Side-chain swaps in a minibinder against a DUF551 domain

The target is a DUF551 domain-containing protein from Blautia hansenii.

Target sequence: MNVLEKILEEIKEATFQEDAPIYMGDMEVDGYVRASRIEEIIRSHMDDGSKSDWIPCSERLPEKPVFGEDSYIVQTNNIITPFSAFWDGEEWTDVSDDKVKGVIAWQPLPKRYKGK

Starting binder: GLPSASPEMKKAVKEVIDEVKKKLGLPDLRITPVFEGGVWIVKIELDGEEEIVIFEPRDPSDVEENKRRLKRQLYRGIKFKFPEKFEKAKLAQ

Predicted structure:
């Protein structure tokens, strides 16, 4: 479930809905929620949006590729900046086909940019 | 004499090429290796276009590691030059 779907689900759970009609003045509404509560929900997921979906290598490694290798974003224990690396089902390598040591976590590549 | 590829490496290169061709299932794909000057020059041909992969064994005695490295380099070259055919072959698995 992506971040937007999580936000929508939490807003639905926080919305007061009743079997009887709910009115705000003369207007019938299907529910209500405080604007501050919506802000809280969105702000709590801004943290999730900035936190990547890292998968620790200690928890699991990527699946074996169909052919050759697949690319991922990796975090190593000796380089602060995450970077892309290849996974062939057994080891991590870079574009020069050198082994990438110390990979402690990985995540899927972002979707391709579709600029103009 | 002149440097030449070991019989073990010649066999290994042929095995990798045969595997890659079989897995991709692209009938017009041709992969032709030549060993020259201590490196393998591997020509990949498909649909009238070609891509050259230069493969240098790091430890000639570690045949299995060299097979893995060559296999990765071939798939990278094919994906780079023929990305649509590569993805179609992947989905057909």

All structures and binding effects here were computed rather than measured, so they may be mistaken.

1. The first candidate changed the binder by K23→Y + L24→A + R76→W. K23 and L24, in helix 1, lay against target F67. R76, in helix 2, paired with target E69, touched target F86 and hydrogen-bonded along target residues 93–95. The candidate ranked far below the starting baseline and had no reliable pose. Tryptophan could hardly have replaced arginine's polar network, though shrinking L24 may also have hurt.

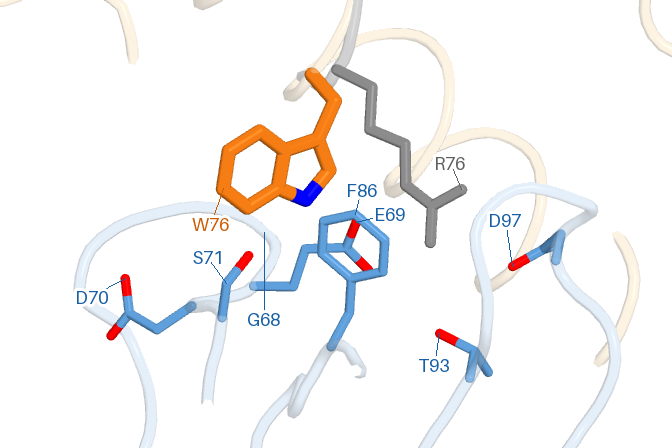
R76→W laid onto the earlier pose near target E69, F86, T93 and D97, with the old side chain gray, the new one orange and target residues blue. Dashes in these pictures mark polar contacts in a single prediction; the discussion ignores those that don't recur across predictions.

2. R69→K + Y75→M altered two helix 2 residues: R69 formed a salt bridge with target D97, and Y75 rested on target F67 and G68. Predicted affinity was lower, and the binder could not be placed with confidence. Lysine kept the charge, so losing the flat ring was a plausible cause, but neither swap was tested alone.

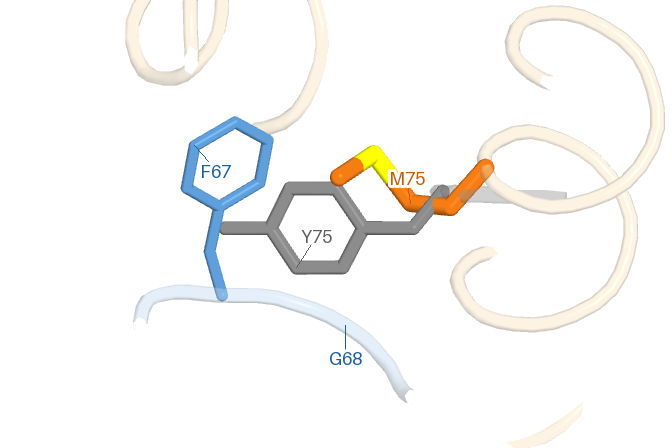
Y75→M beside target F67 and G68.

3. Next came K23→R + K71→T + F86→L. The binder's K23 and F86 (helix 3) both touched target F67, while K71 had no lasting contact. This candidate ranked higher and became the baseline. R23 stayed on target F67 and added a hydrogen bond to the target's V66 backbone, L86 kept the F67 contact, and T71 remained uninvolved. The added bond may have helped, as may leucine's fit.

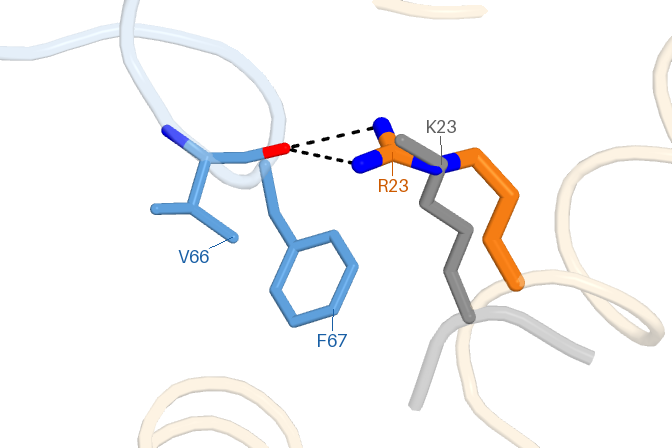
K23→R beside target V66 and F67.

4. In R23→K + P83→G + L86→I, R23 had held target V66 and F67, L86 had touched F67, and P83 in helix 3 had no steady partner. The set was predicted to weaken binding greatly. K23 and I86 kept their predecessors' contacts, and binder K79 gained some with target F67 and E69, although binder K90 and Q93 left target V66. The contacts explained little of so large a drop; glycine and β-branched isoleucine may have unsettled helix 3.

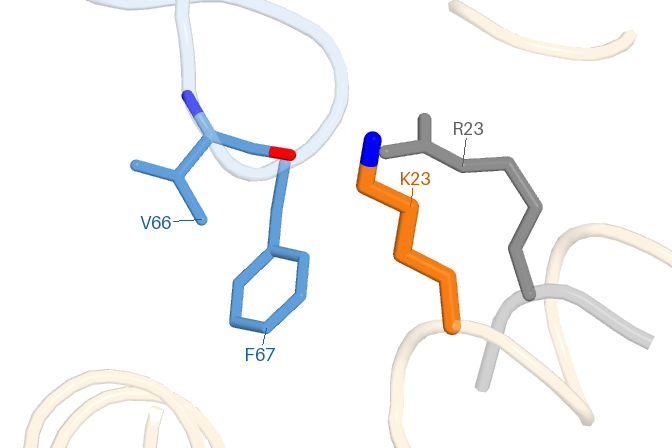
R23→K beside target V66 and F67.

5. E65→Y + K90→R replaced a helix 2 glutamate sitting near the like-charged target E91 and a helix 3 lysine lying on target V66 and F67. The candidate was expected to be a stronger binder, and both swaps were carried forward. Y65 leaned on target E91 and hydrogen-bonded to it, while R90 kept the lysine's contacts. Binder Q73 settled against target D97, though R76 lost its links to target T93, D94 and D97. Relief of charge repulsion was a likely contributor.

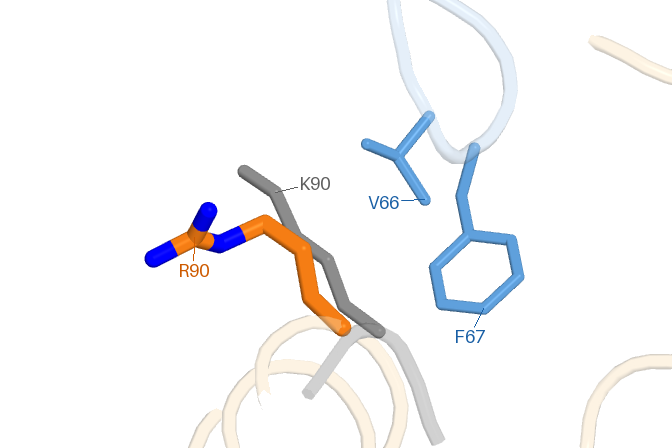
K90→R beside target V66 and F67.

6. L24→Q + R72→E + R90→L involved all three helices. L24 touched target F67, R90 touched V66 and F67, and R72 bridged to target D88, E91 and D97. Predicted affinity fell sharply, with no dependable pose. Putting a carboxylate among target acids probably turned attraction into repulsion, and glutamine would also have been a less greasy partner for target F67.

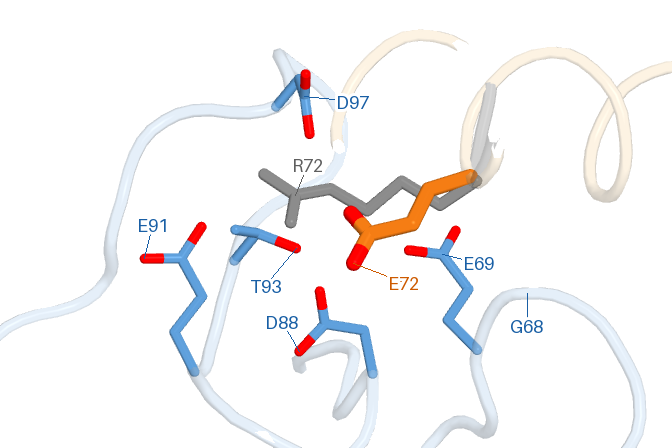
R72→E laid onto the earlier pose near target D88, E91 and D97.

7. The next set was R68→H + Q73→R + L86→W + Q93→W. In helix 2, R68 paired with target D88, E90 and E91, and Q73 hydrogen-bonded to target D97. L86 and the terminal Q93 lay on target F67, with Q93 also reaching V66. The result ranked much lower. H68 managed only a hydrogen bond to target D88, and R73 touched D97 without bonding. Both tryptophans reached target F67, but binder R90 lost target V66. Lost charge at 68 and crowding were both plausible causes.

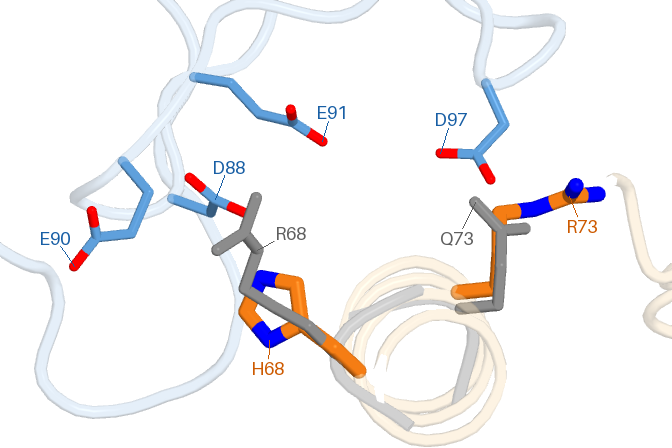
R68→H and Q73→R near target D88, E90, E91 and D97.

8. R23→S + R90→A shortened two arginines that each contacted target V66 and F67. This was predicted to impair binding. S23 lost the backbone hydrogen bond and only grazed target F67, while A90 kept F67 but missed V66. Long side chains seemed useful here for their reach and for hydrocarbon stems that could cover the target loop.

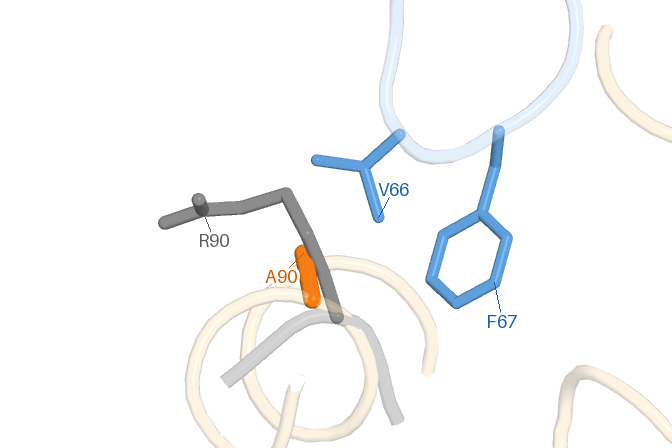
R90→A beside target V66 and F67.

9. R72→K + R76→A + L86→R + R90→Q changed both sides of the interface. R72 paired with target D88, E91 and D97; R76 engaged target E69, F86 and the V95 backbone; L86 and R90 covered target F67. The candidate was expected to be a far weaker binder, and its placement was uncertain. Alanine could make none of R76's polar bonds, and a charge at binder position 86 may have suited the target's aromatic ring poorly.

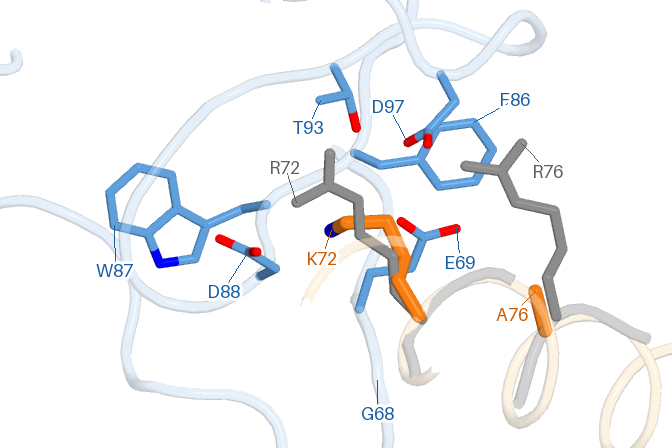
R72→K and R76→A laid onto the earlier pose near target E69, F86, D88 and D97.

10. With L24→V + K79→Q, the leucine had been touching target F67, and the helix 2 lysine had no regular partner. The pair ranked lower. V24 hardly reached target F67, binder R23 came off that ring too, and Q79 found no partner. Binder R72 and R76 picked up contacts with target E69, apparently without compensating. Valine was probably too short, though removing a positive charge near an acidic target could also have mattered.

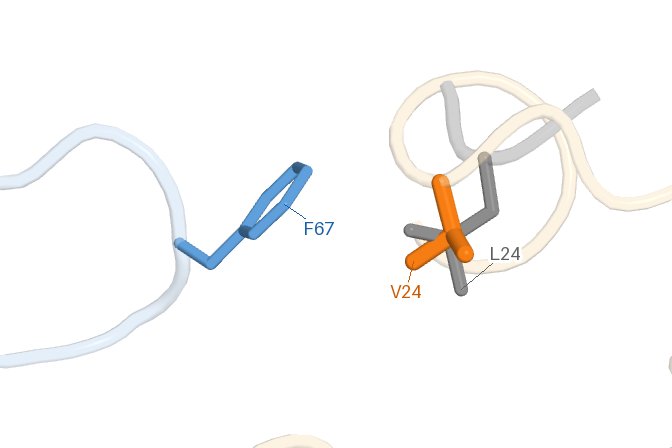
L24→V beside target F67.

11. R72→I + Y75→W + A89→P + R90→L replaced the arginine paired with target D88, E91 and D97, plus three residues bordering target F67. Predicted affinity was much lower. I72 touched target G68, E69 and D88 but could form no salt bridges, although binder R69 took over those to D88 and E91. W75 and L90 stayed on target F67, while P89 and binder L24 lost it. Proline may have distorted helix 3, compounding the loss of charge.

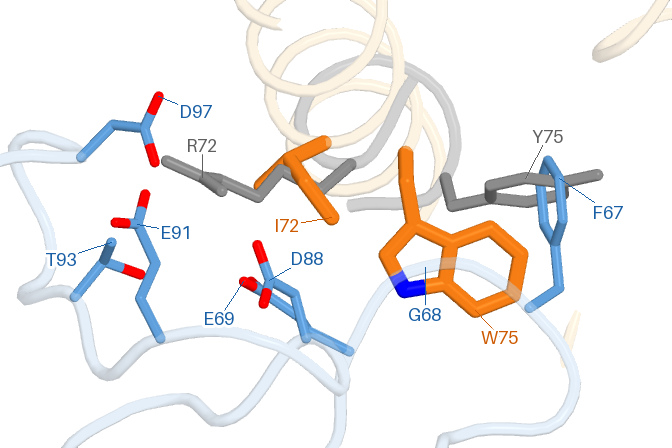
R72→I and Y75→W near target F67, G68, D88, E91 and D97.

12. R68→K + R72→K + Q73→R + R90→K followed. R68 and R72 shared the target acids D88 and E91, and also reached target E90 and D97, respectively. Q73 bonded to target D97, and R90 covered target V66 and F67. The set was predicted to strengthen binding and became the baseline. K68 paired with target D88 and E90, and K72 paired with D88 while lying along target G68 and E69. R73 only brushed target D97, and K90 kept the arginine's contacts. Binder R76 and K79 gained salt bridges to target D97 and D70, respectively, while Y65 let go of target E91. Better-distributed positive charge could explain the gain, but no single swap could be credited.

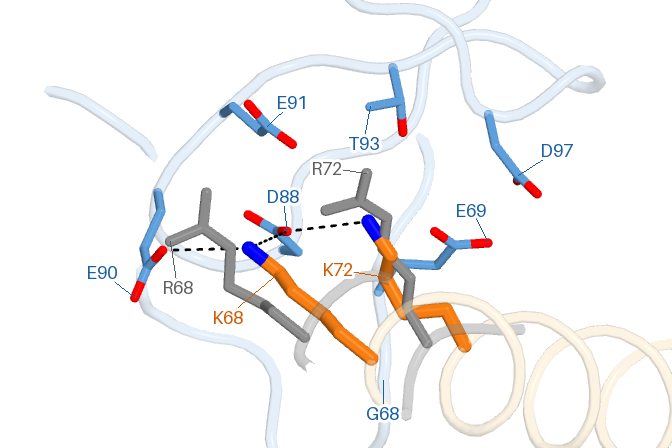
R72→K and R68→K near target G68, E69, D88 and E90.

13. In L24→Y + R69→N + R76→W + L86→M, both leucines had touched target F67. Both arginines had paired with target D97, and R76 also held target E69, F86 and V95. The candidate ranked far lower and gave no trustworthy pose. As in candidates 1 and 9, R76 was removed along with other residues, so its importance was a recurring hint rather than an isolated effect.

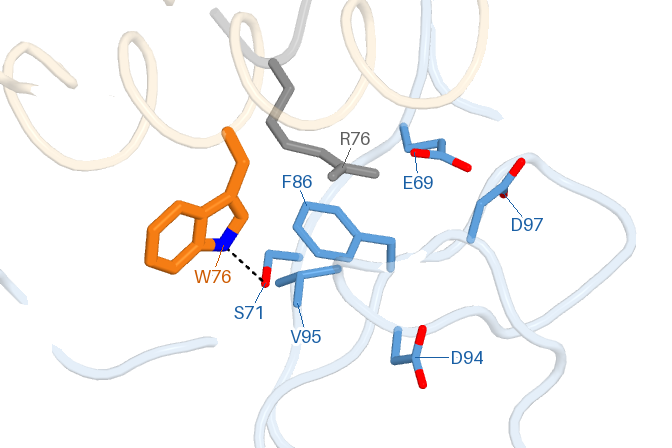
R76→W near target E69, F86, V95 and D97.

14. L24→H + R73→W + Y75→F + Q93→R changed three residues in contact with target F67, along with R73 at the edge of target D97. These swaps were predicted to impair binding severely, and the docked position was unreliable. With no contacts to interpret, a polar ring at 24 and an uncharged, bulky group at 73 were only suspects.

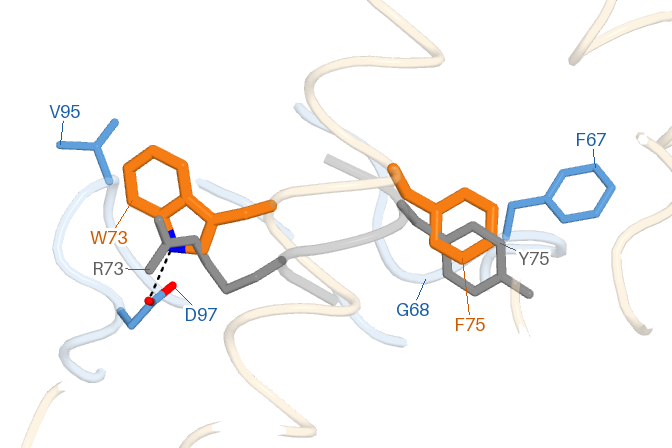
Y75→F and R73→W near target F67, G68, V95 and D97.

15. K68→V + K72→R replaced the lysines that shared target D88, with K68 also bridging to target E90 and K72 lying on target G68 and E69. Predicted affinity dropped steeply. V68 made no steady contact. R72 paired with target D88 and E91 but left G68. Since earlier baselines had carried R72, losing the charge at 68 looked the likelier cause, though arginine may have fitted this background less well.

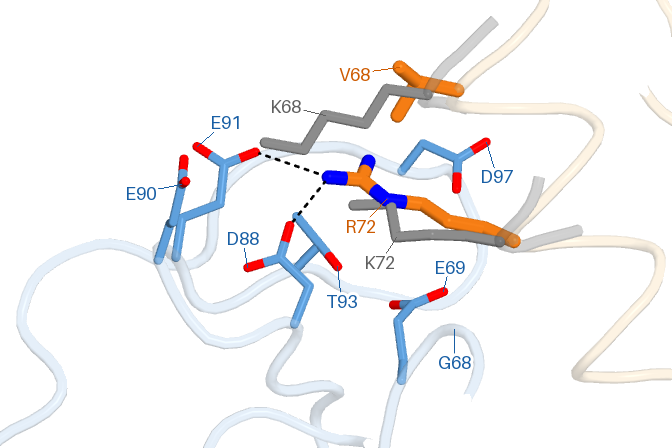
K72→R and K68→V near target G68, D88, E90 and E91.

16. P57→V + Y75→F changed a loop proline with no steady target contact and the tyrosine resting on target F67 and G68. The candidate ranked about level with the baseline, which was kept. F75 made the same contacts and V57 made none, while binder Q93 slipped off target V66. The hydroxyl at 75 thus seemed dispensable, which pointed toward the other swaps in candidate 14.

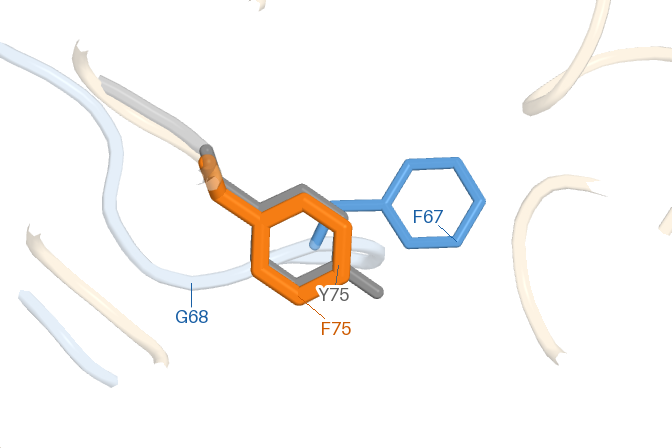
Y75→F beside target F67 and G68.

17. R23→I + L24→F + L86→F + A89→R reworked four residues around target F67, including R23 with its bond to the target's V66 backbone. This was expected to be a much weaker binder. I23 lost contact and R89 only skimmed target F67, though both phenylalanines touched it. Binder K72 also left target G68, and K79 lost its salt bridge to target D70. Extra bulk around the ring may have shifted the binder.

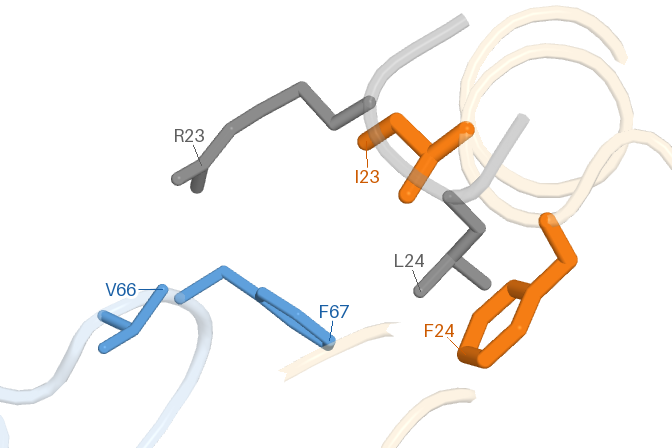
R23→I and L24→F beside target V66 and F67.

18. L24→I + R58→F + K72→R replaced the leucine on target F67, the lysine paired with target D88, and a loop arginine that bound target D98 and the S96 backbone. The combination ranked far lower. I24 kept target F67, and R72 behaved as in candidate 15, but F58 made no lasting contact. Losing the loop's polar anchor was a likely cause, although K72→R, common to both candidates, could not be cleared.

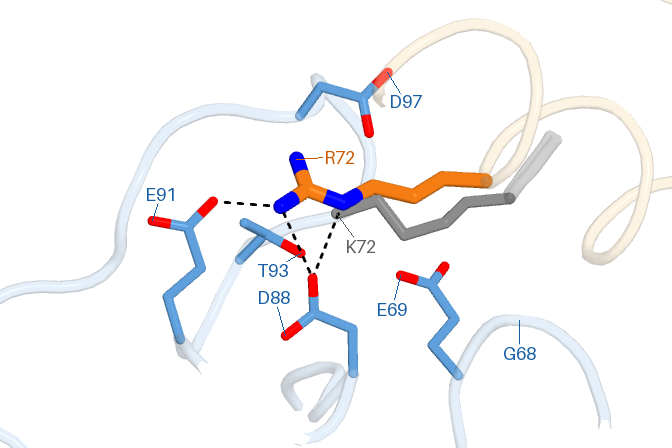
K72→R near target G68, E69, D88 and E91.

The best design overall was candidate 12, which ranked far above the start and had a confidently predicted interface. It carried K23→R + E65→Y + R68→K + K71→T + R72→K + Q73→R + F86→L, with position 90 back at lysine.

Final binder: GLPSASPEMKKAVKEVIDEVKKRLGLPDLRITPVFEGGVWIVKIELDGEEEIVIFEPRDPSDVEYNKKRLTKRLYRGIKFKFPEKLEKAKLAQ

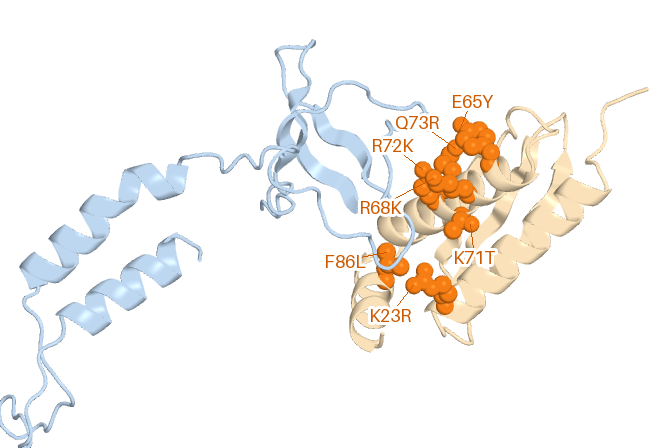
The final complex, with the target pale blue, the binder pale orange and side chains that differ from the start as orange spheres.

The predictions favored a binder that enclosed the target's V66–F67 loop and met the neighboring acids with positive charge. Around target F67, they favored leucine at binder positions 24 and 86, a small alanine at 89, and tyrosine or phenylalanine at 75. Long side chains at 23, 90 and 93 completed the cover, with R23 also bonding to the target backbone.

On the acidic side, they favored binder K68 and K72 facing target D88 and E90, R69 and R76 facing target D97, and K79 facing target D70. Binder R76 also held target E69 and the V95 backbone, and R58 anchored the loop to target S96 and D98. Most swaps came in groups, so these assignments remained inferences. The predictions argued against acids at binder positions 65 and 72, uncharged replacements at 58, 68, 72 and 76, short side chains or added bulk around target F67, and swaps likely to disturb helix 3.